# A minibinder for a DUF1883 protein, mutation by mutation

The target was a small DUF1883 domain-containing protein from Pseudomonadota. Its binding site combined short stretches of strand with neighbouring loops.

Target sequence: MKFLHTREHLEEGDVVVVQCSHQCNVRLTTDTNFSRFKQGGRHEYFGGFYKMLPARIAAPSTGYWNITIDIGGGSATITHSINIIRNS

Starting binder, 92 residues: SEEEEEELNALINKLVEILKKYAKSPSGFDEEMKKEFKKMAKKFLKAYKKAKSKKELKKVVEKFYPFLSQVVGGNLSTEELADILWEDKKSQ

On the target, a loop from H43 to M52 offered aromatic side chains, including F46, and backbone groups available for hydrogen bonding. Beside it lay a strand patch formed by V15, R56, I57 and A58, with E12, P60, S61 and W65 also in the site. The starting binder approached through helices 2 and 3 and their adjoining loops.

All structures and binding outcomes here were computational estimates, and none was measured. Each step mutated the binder and was compared with the running best, initially the starting design.

## Step 1: P to I at position 66

Binder P66, in helix 3, rested on the strand patch and made a backbone hydrogen bond with target A58. The mutation was predicted to impair binding severely. No reliable pose emerged, but bulkier, branched isoleucine may have fitted the patch poorly.

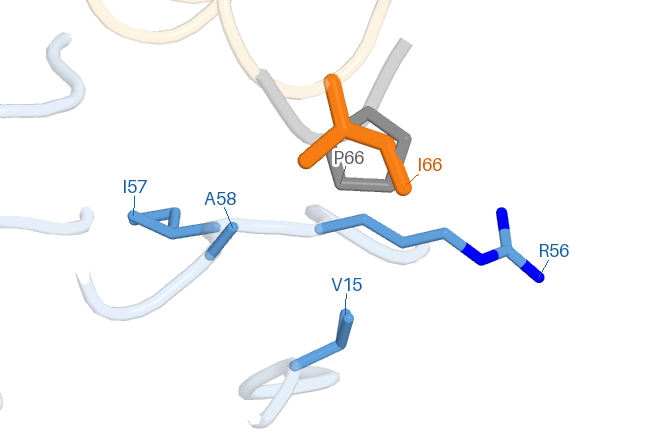
P to I at position 66, with the old side chain gray, the new one orange, and target V15, R56, I57 and A58 blue. The close-ups each come from a single predicted structure, whose polar contacts are dashed; the text goes by what most predictions agree on, which may be fewer bonds.

## Step 2: S to D at position 25, E to A at 36, F to V at 37

Binder E36, in helix 2, touched target S61 and the like-charged E12, while S25 and F37 had no consistent partners. This variant underperformed in silico. A36 only grazed target P60, and V37 target F46. The pose shifted and binder P66 lost its hydrogen bond, perhaps because smaller side chains left helix 2 less supported.

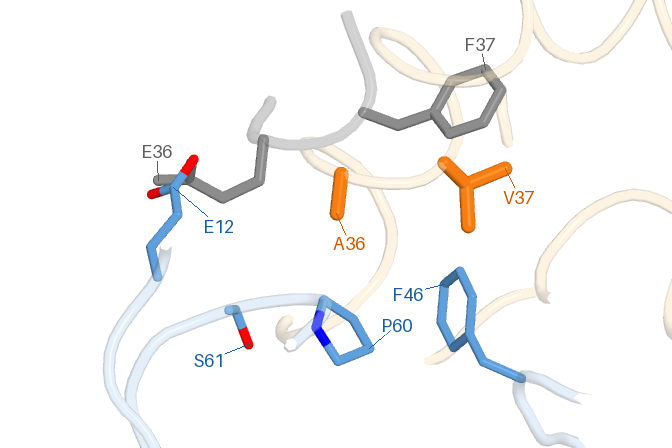
E to A at position 36 and F to V at 37, with target E12, F46, P60 and S61.

## Step 3: Q to G at position 70

Binder Q70, in helix 3, lay against target F46 and I57 and hydrogen-bonded to the backbones of G47 and A58. Glycine was predicted to improve binding and entered the running best. It kept the backbone bond to target G47, while binder M33 gained contact with target E44 and Y45. Removing the side chain probably let the helix settle more comfortably against the target loop.

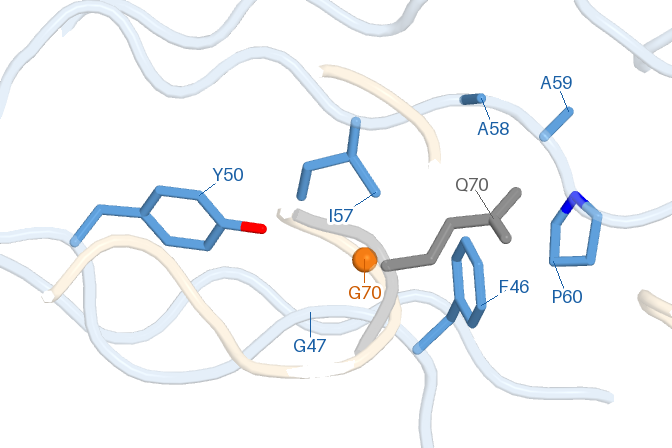
Q to G at position 70, with target F46, G47, Y50 and I57 through P60.

## Step 4: E to A at position 36, P to A at 66

Binder E36 now touched target T30 and W65 and hydrogen-bonded to S61, while P66 occupied the strand patch. The pair was predicted to diminish binding. A66 preserved most of proline's contacts, but A36 kept only target W65, and binder G74 lost its backbone bonds to target F49 and K51. Trimming position 36 was a plausible cause, though it was not isolated.

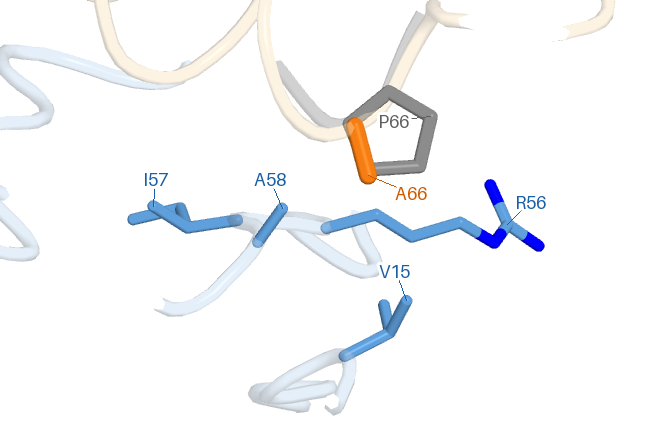
P to A at position 66, with target V15, R56, I57 and A58.

## Step 5: M to E at position 33, F to I at 37

In helix 2, binder M33 spanned target E44, Y45 and F46, and binder F37 also met F46. The variant underperformed badly in silico. E33 touched target S61 instead, and I37 reached target F46 and P60. A carboxylate probably suited methionine's aromatic and acidic surroundings poorly, although isoleucine may have contributed.

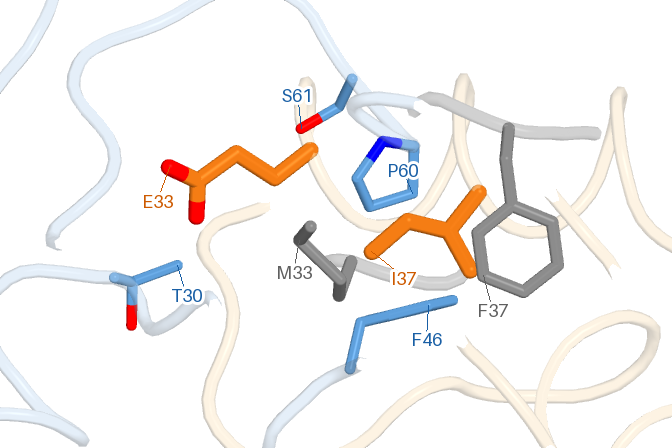
M to E at position 33 and F to I at 37, with the old binder laid onto the new pose beside target T30, F46, P60 and S61.

## Step 6: E to K at position 6, E to L at 36

Binder E6, in helix 1, made no lasting contact, while E36 met target T30, S61 and W65. Predicted to boost binding, both mutations were carried forward. L36 leaned on target F46, and binder M40 gained target G13. Hydrophobic leucine likely suited the aromatic ring, but the charge reversal at position 6 could also have mattered.

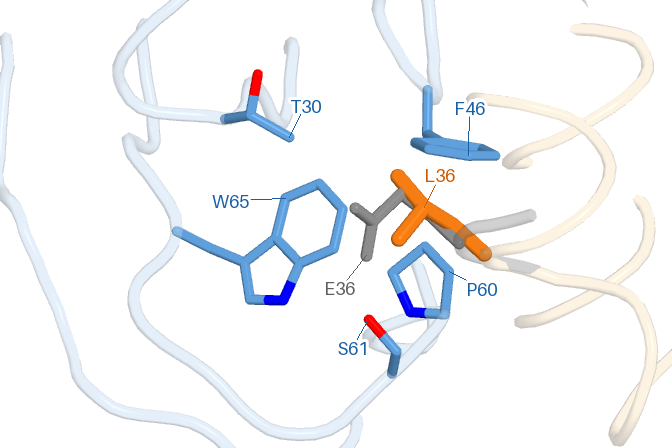
E to L at position 36, with target T30, F46, P60, S61 and W65.

## Step 7: N to K at position 9, K to E at 34, M to L at 40

Of these binder residues, only M40 in helix 2 steadily engaged the target, at E12, G13, A58 and P60. The combination was predicted to diminish binding sharply. L40 merely brushed target A58 and A59, and binder K43 lost its salt bridge with target E12. Those losses may have mattered, but leucine's role could not be separated from that of the charge changes.

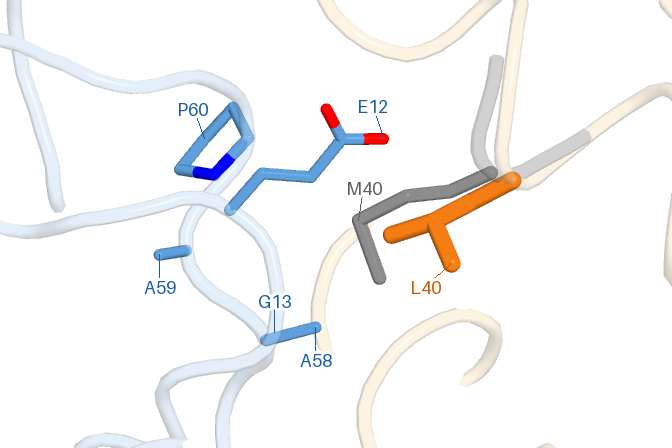
M to L at position 40, with target E12, G13, A58, A59 and P60.

## Step 8: F to M at position 37, G to F at 74

Binder F37 touched target F46, and G74, in the loop after helix 3, paired its backbone with target F49 and K51. In silico, the variant underperformed by a wide margin. M37 kept its predecessor's contact, but F74 lost the pairing and only skimmed target Y50. The loop probably relied on glycine's small size or backbone freedom.

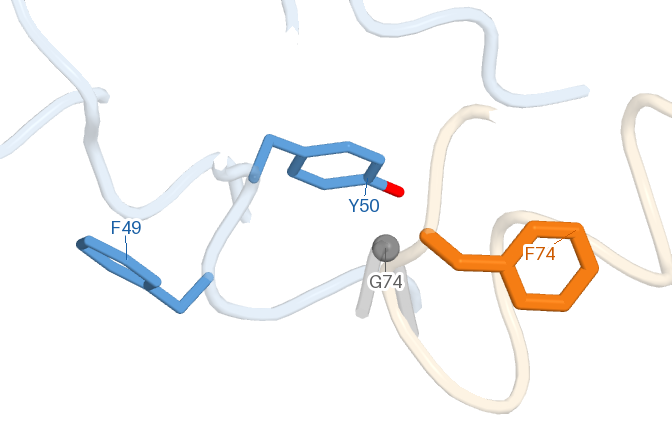
G to F at position 74, with target F49 and Y50.

## Step 9: L to R at position 19, F to L at 37, N to E at 75

Binder L19, in helix 1, had no regular partner, F37 met target F46, and loop residue N75 touched and hydrogen-bonded to target K51. This variant outperformed the running best in silico and replaced it. R19 hydrogen-bonded to the backbone of target Y45, and L37 stayed on target F46. E75 lay against target F49 and K51, pairing backbones with F49. The new bonds may have secured the target loop, though no single mutation could be credited.

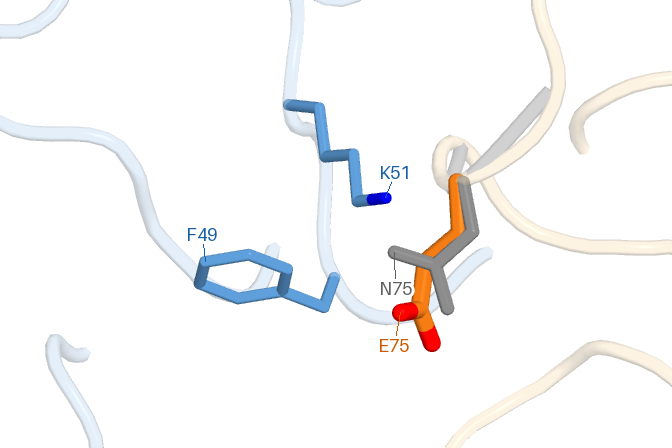
N to E at position 75, with target F49 and K51.

## Step 10: G to R at position 70, G to M at 74

Both binder glycines made backbone bonds, G70 with target G47 and G74 with target F49 and K51. Replacing them was predicted to impair binding greatly. The model found no dependable pose, plausibly because long side chains obstructed the close approach of the backbones.

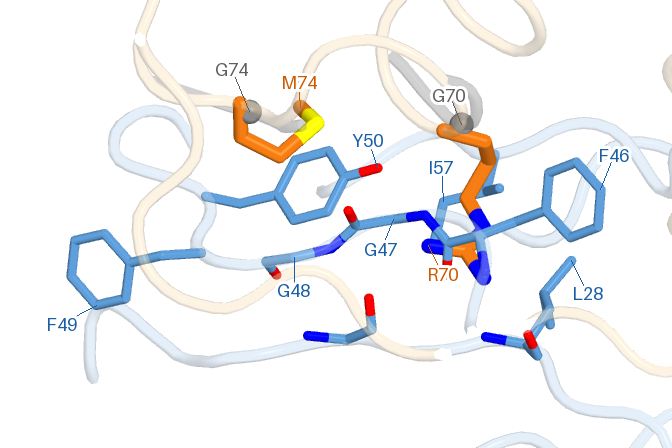
G to R at position 70 and G to M at 74, laid onto the earlier pose beside target V26, L28, F46 through Y50, and I57.

## Step 11: L to I at position 36, K to N at 43, E to P at 75

Binder L36 touched target F46, K43 formed a salt bridge with target E12, and E75 met target F49 and K51. Predicted binding was essentially unchanged, so the running best stood. I36 added target P60, S61 and W65, N43 lost the bridge, and P75 bonded to target K51 in place of F49. Gains may have offset losses, or these contacts mattered little.

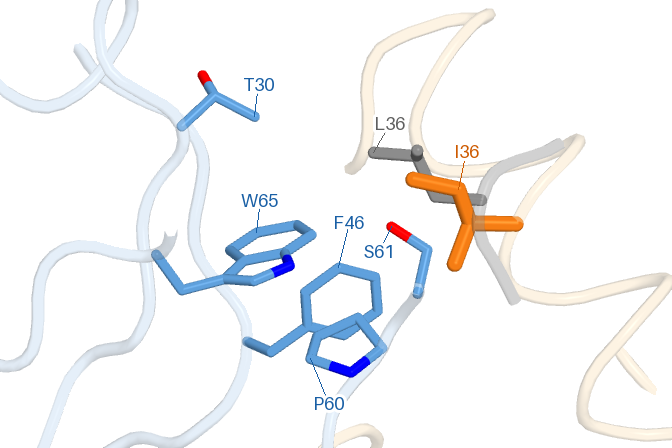
L to I at position 36, with target T30, F46, P60, S61 and W65.

## Step 12: L to T at position 36

Binder L36 again started against target F46. Threonine performed comparably in silico and was not adopted. It touched target F46 and P60, while binder K43 lost its salt bridge. This suggested that a smaller, partly polar residue sufficed here and that the bridge was dispensable.

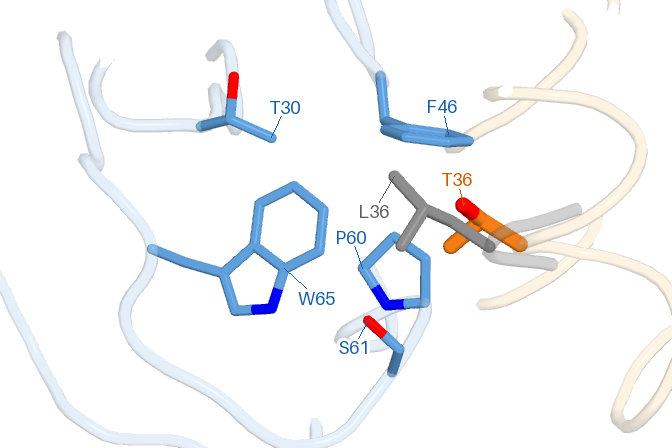
L to T at position 36, with target T30, F46, P60, S61 and W65.

## Step 13: K to T at position 39, P to L at 66

Binder K39, in helix 2, touched target E12, and P66 sat on the strand patch. Together the mutations were predicted to diminish binding drastically. No trustworthy pose remained, and the resemblance to step 1 pointed toward excess bulk at position 66.

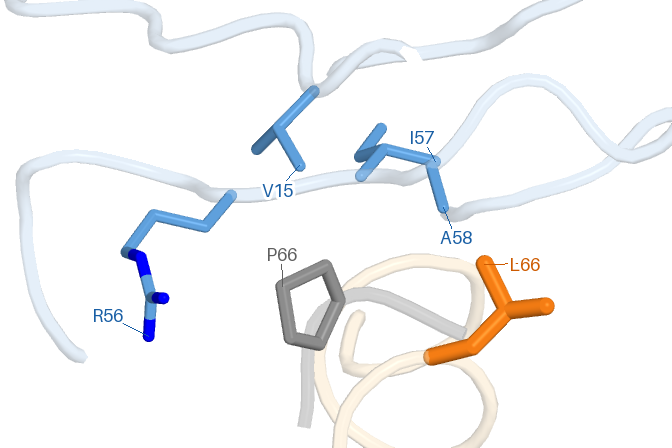
P to L at position 66, laid onto the earlier pose beside target V15, R56, I57 and A58.

## Step 14: D to N at position 30

Binder loop residue D30 lay against target E44, placing negative charges close together. The mutation left predicted binding about level and was not kept. N30 retained the contact and added a hydrogen bond involving the backbone. Any repulsion had probably been mild, perhaps screened by solvent.

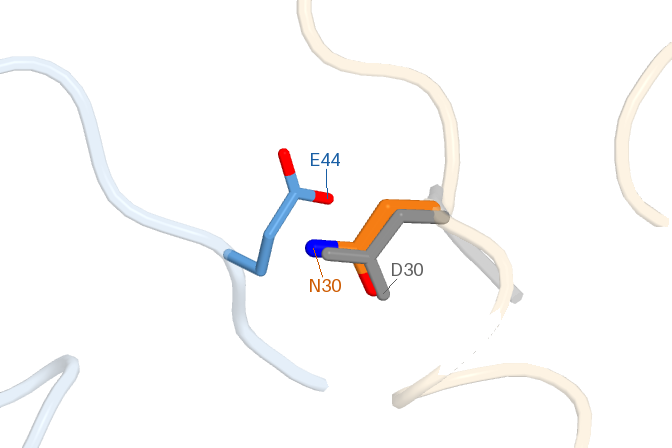
D to N at position 30, with target E44.

## Step 15: R to K at position 19, L to M at 36

Binder R19 bonded to the backbone of target Y45, and L36 touched target F46. In silico, the variant roughly matched the running best without displacing it. K19 only grazed target Y45, but binder S25 gained a hydrogen bond to that residue, and M36 covered target F46, S61 and W65. These additions may have compensated for the lost bond.

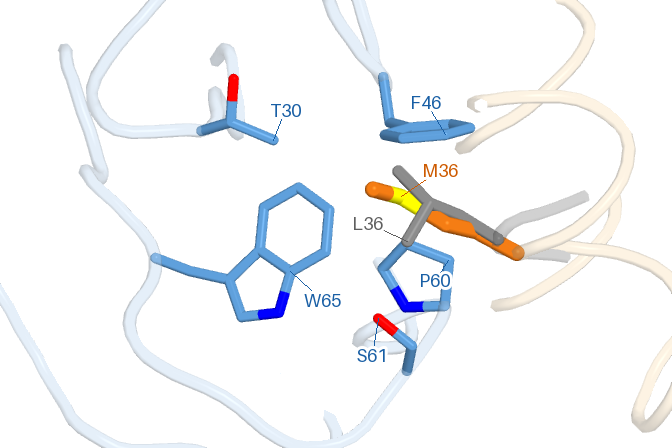
L to M at position 36, with target T30, F46, P60, S61 and W65.

## Step 16: S to A at position 27, E to R at 75

Binder loop residue S27 touched target Y45, while E75 engaged target F49 and K51. No appreciable change in binding was predicted, and the running best stayed. A27 brushed target H43 and E44, and R75 reproduced glutamate's contacts. Tolerance of the reversed charge suggested that position 75 did not depend on attraction to target K51.

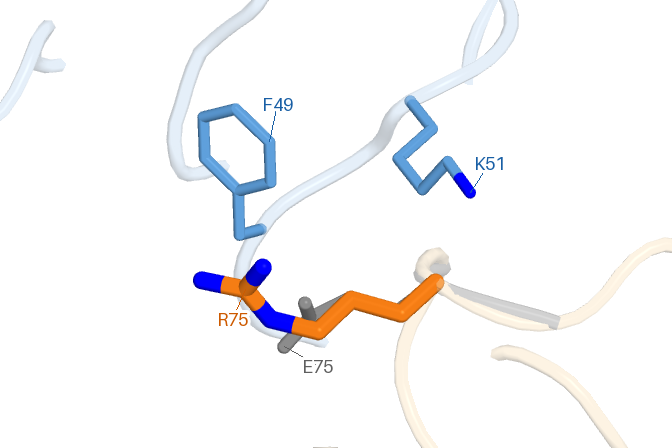
E to R at position 75, with target F49 and K51.

## Step 17: M to N at position 33, M to L at 40, P to A at 66

Binder M33 spanned target E44 through F46, M40 touched target E12, G13, A58 and P60, and P66 held the strand patch. The combination was about neutral in silico and was not carried forward. N33 kept target F46, L40 lost only target A58, and A66 retained all of proline's contacts. Compact alanine apparently fitted the patch. Leucine at position 40 was also tolerable here, leaving step 7 without a clear explanation.

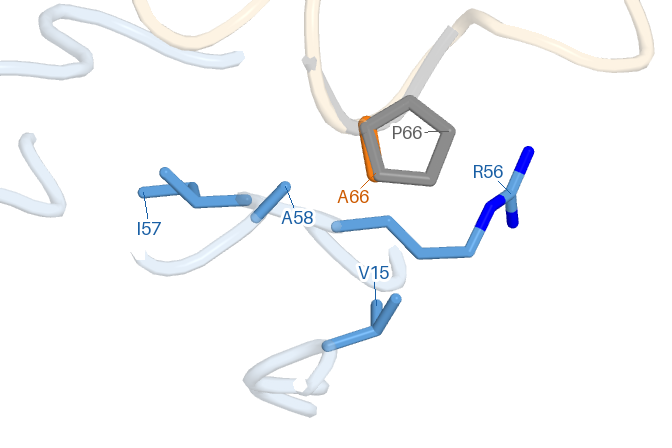
P to A at position 66, with target V15, R56, I57 and A58.

## Step 18: L to F at position 36, F to I at 67, G to E at 74

Binder L36 met target F46, F67 in helix 3 grazed target A58, and G74 paired with target F49 and K51. These mutations were predicted to impair binding heavily. F36 added target P60, S61 and W65, but binder L37 lost target F46, and I67 changed little. E74 reached target Y50 and M52 while losing the bond to K51. Replacing glycine was again a likely cause, possibly alongside crowding at position 36.

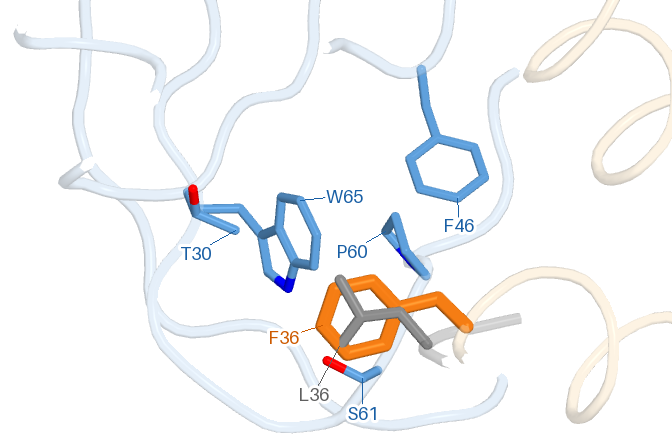
L to F at position 36, with target T30, F46, P60, S61 and W65.

## Step 19: P to L at position 66

Binder P66 contacted target V15, R56, I57 and A58. With leucine as its only mutation, the variant strongly underperformed in silico and had no credible pose. Leucine was therefore enough to account for step 13, supporting the inference that the patch had little spare room.

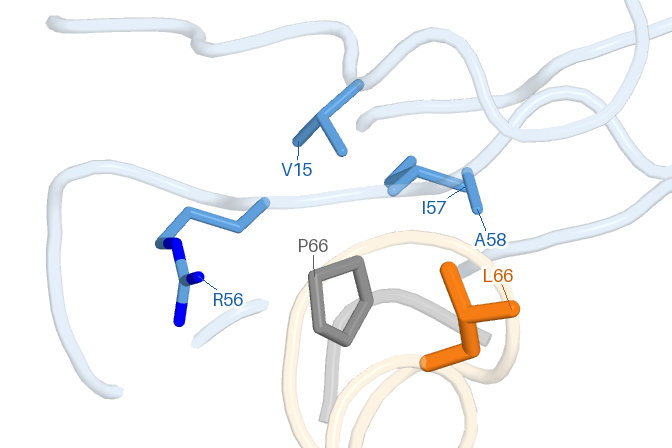
P to L at position 66, laid onto the earlier pose beside target V15, R56, I57 and A58.

## The overall best design

The step 9 variant ranked best and far outperformed the start in silico. It carried E to K at position 6, L to R at 19, E to L at 36, F to L at 37, Q to G at 70 and N to E at 75.

Final sequence: SEEEEKELNALINKLVEIRKKYAKSPSGFDEEMKKLLKKMAKKFLKAYKKAKSKKELKKVVEKFYPFLSGVVGGELSTEELADILWEDKKSQ

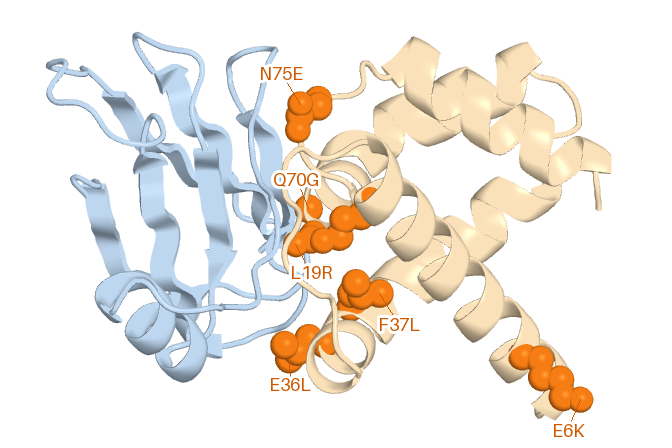
The final complex, with the target pale blue, the binder pale orange and side chains that differ from the start as orange spheres.

## What this target wanted from a binder

The predictions favored close backbone pairing with target G47, F49 and K51, supplied by glycines at binder positions 70 and 74. Every variant replacing G74 fared far worse, although each carried other mutations. On the strand patch, they favored a compact residue at binder position 66: proline, with alanine tolerated in one combination. Binder Y65 and S69 also contacted this region but were never varied.

Around target F46, the predictions favored uncharged, mostly hydrophobic side chains at binder positions 33, 36 and 37, with methionine at 40 extending the contact toward target P60. Position 36 accepted leucine, isoleucine, methionine or threonine, while charge seemed to matter little at binder positions 30, 43 and 75.

The clearest choices to avoid were leucine or isoleucine at binder position 66 and large side chains at 70 or 74. On evidence from combined mutations only, the predictions also disfavored glutamate at 33 and alanine at 36.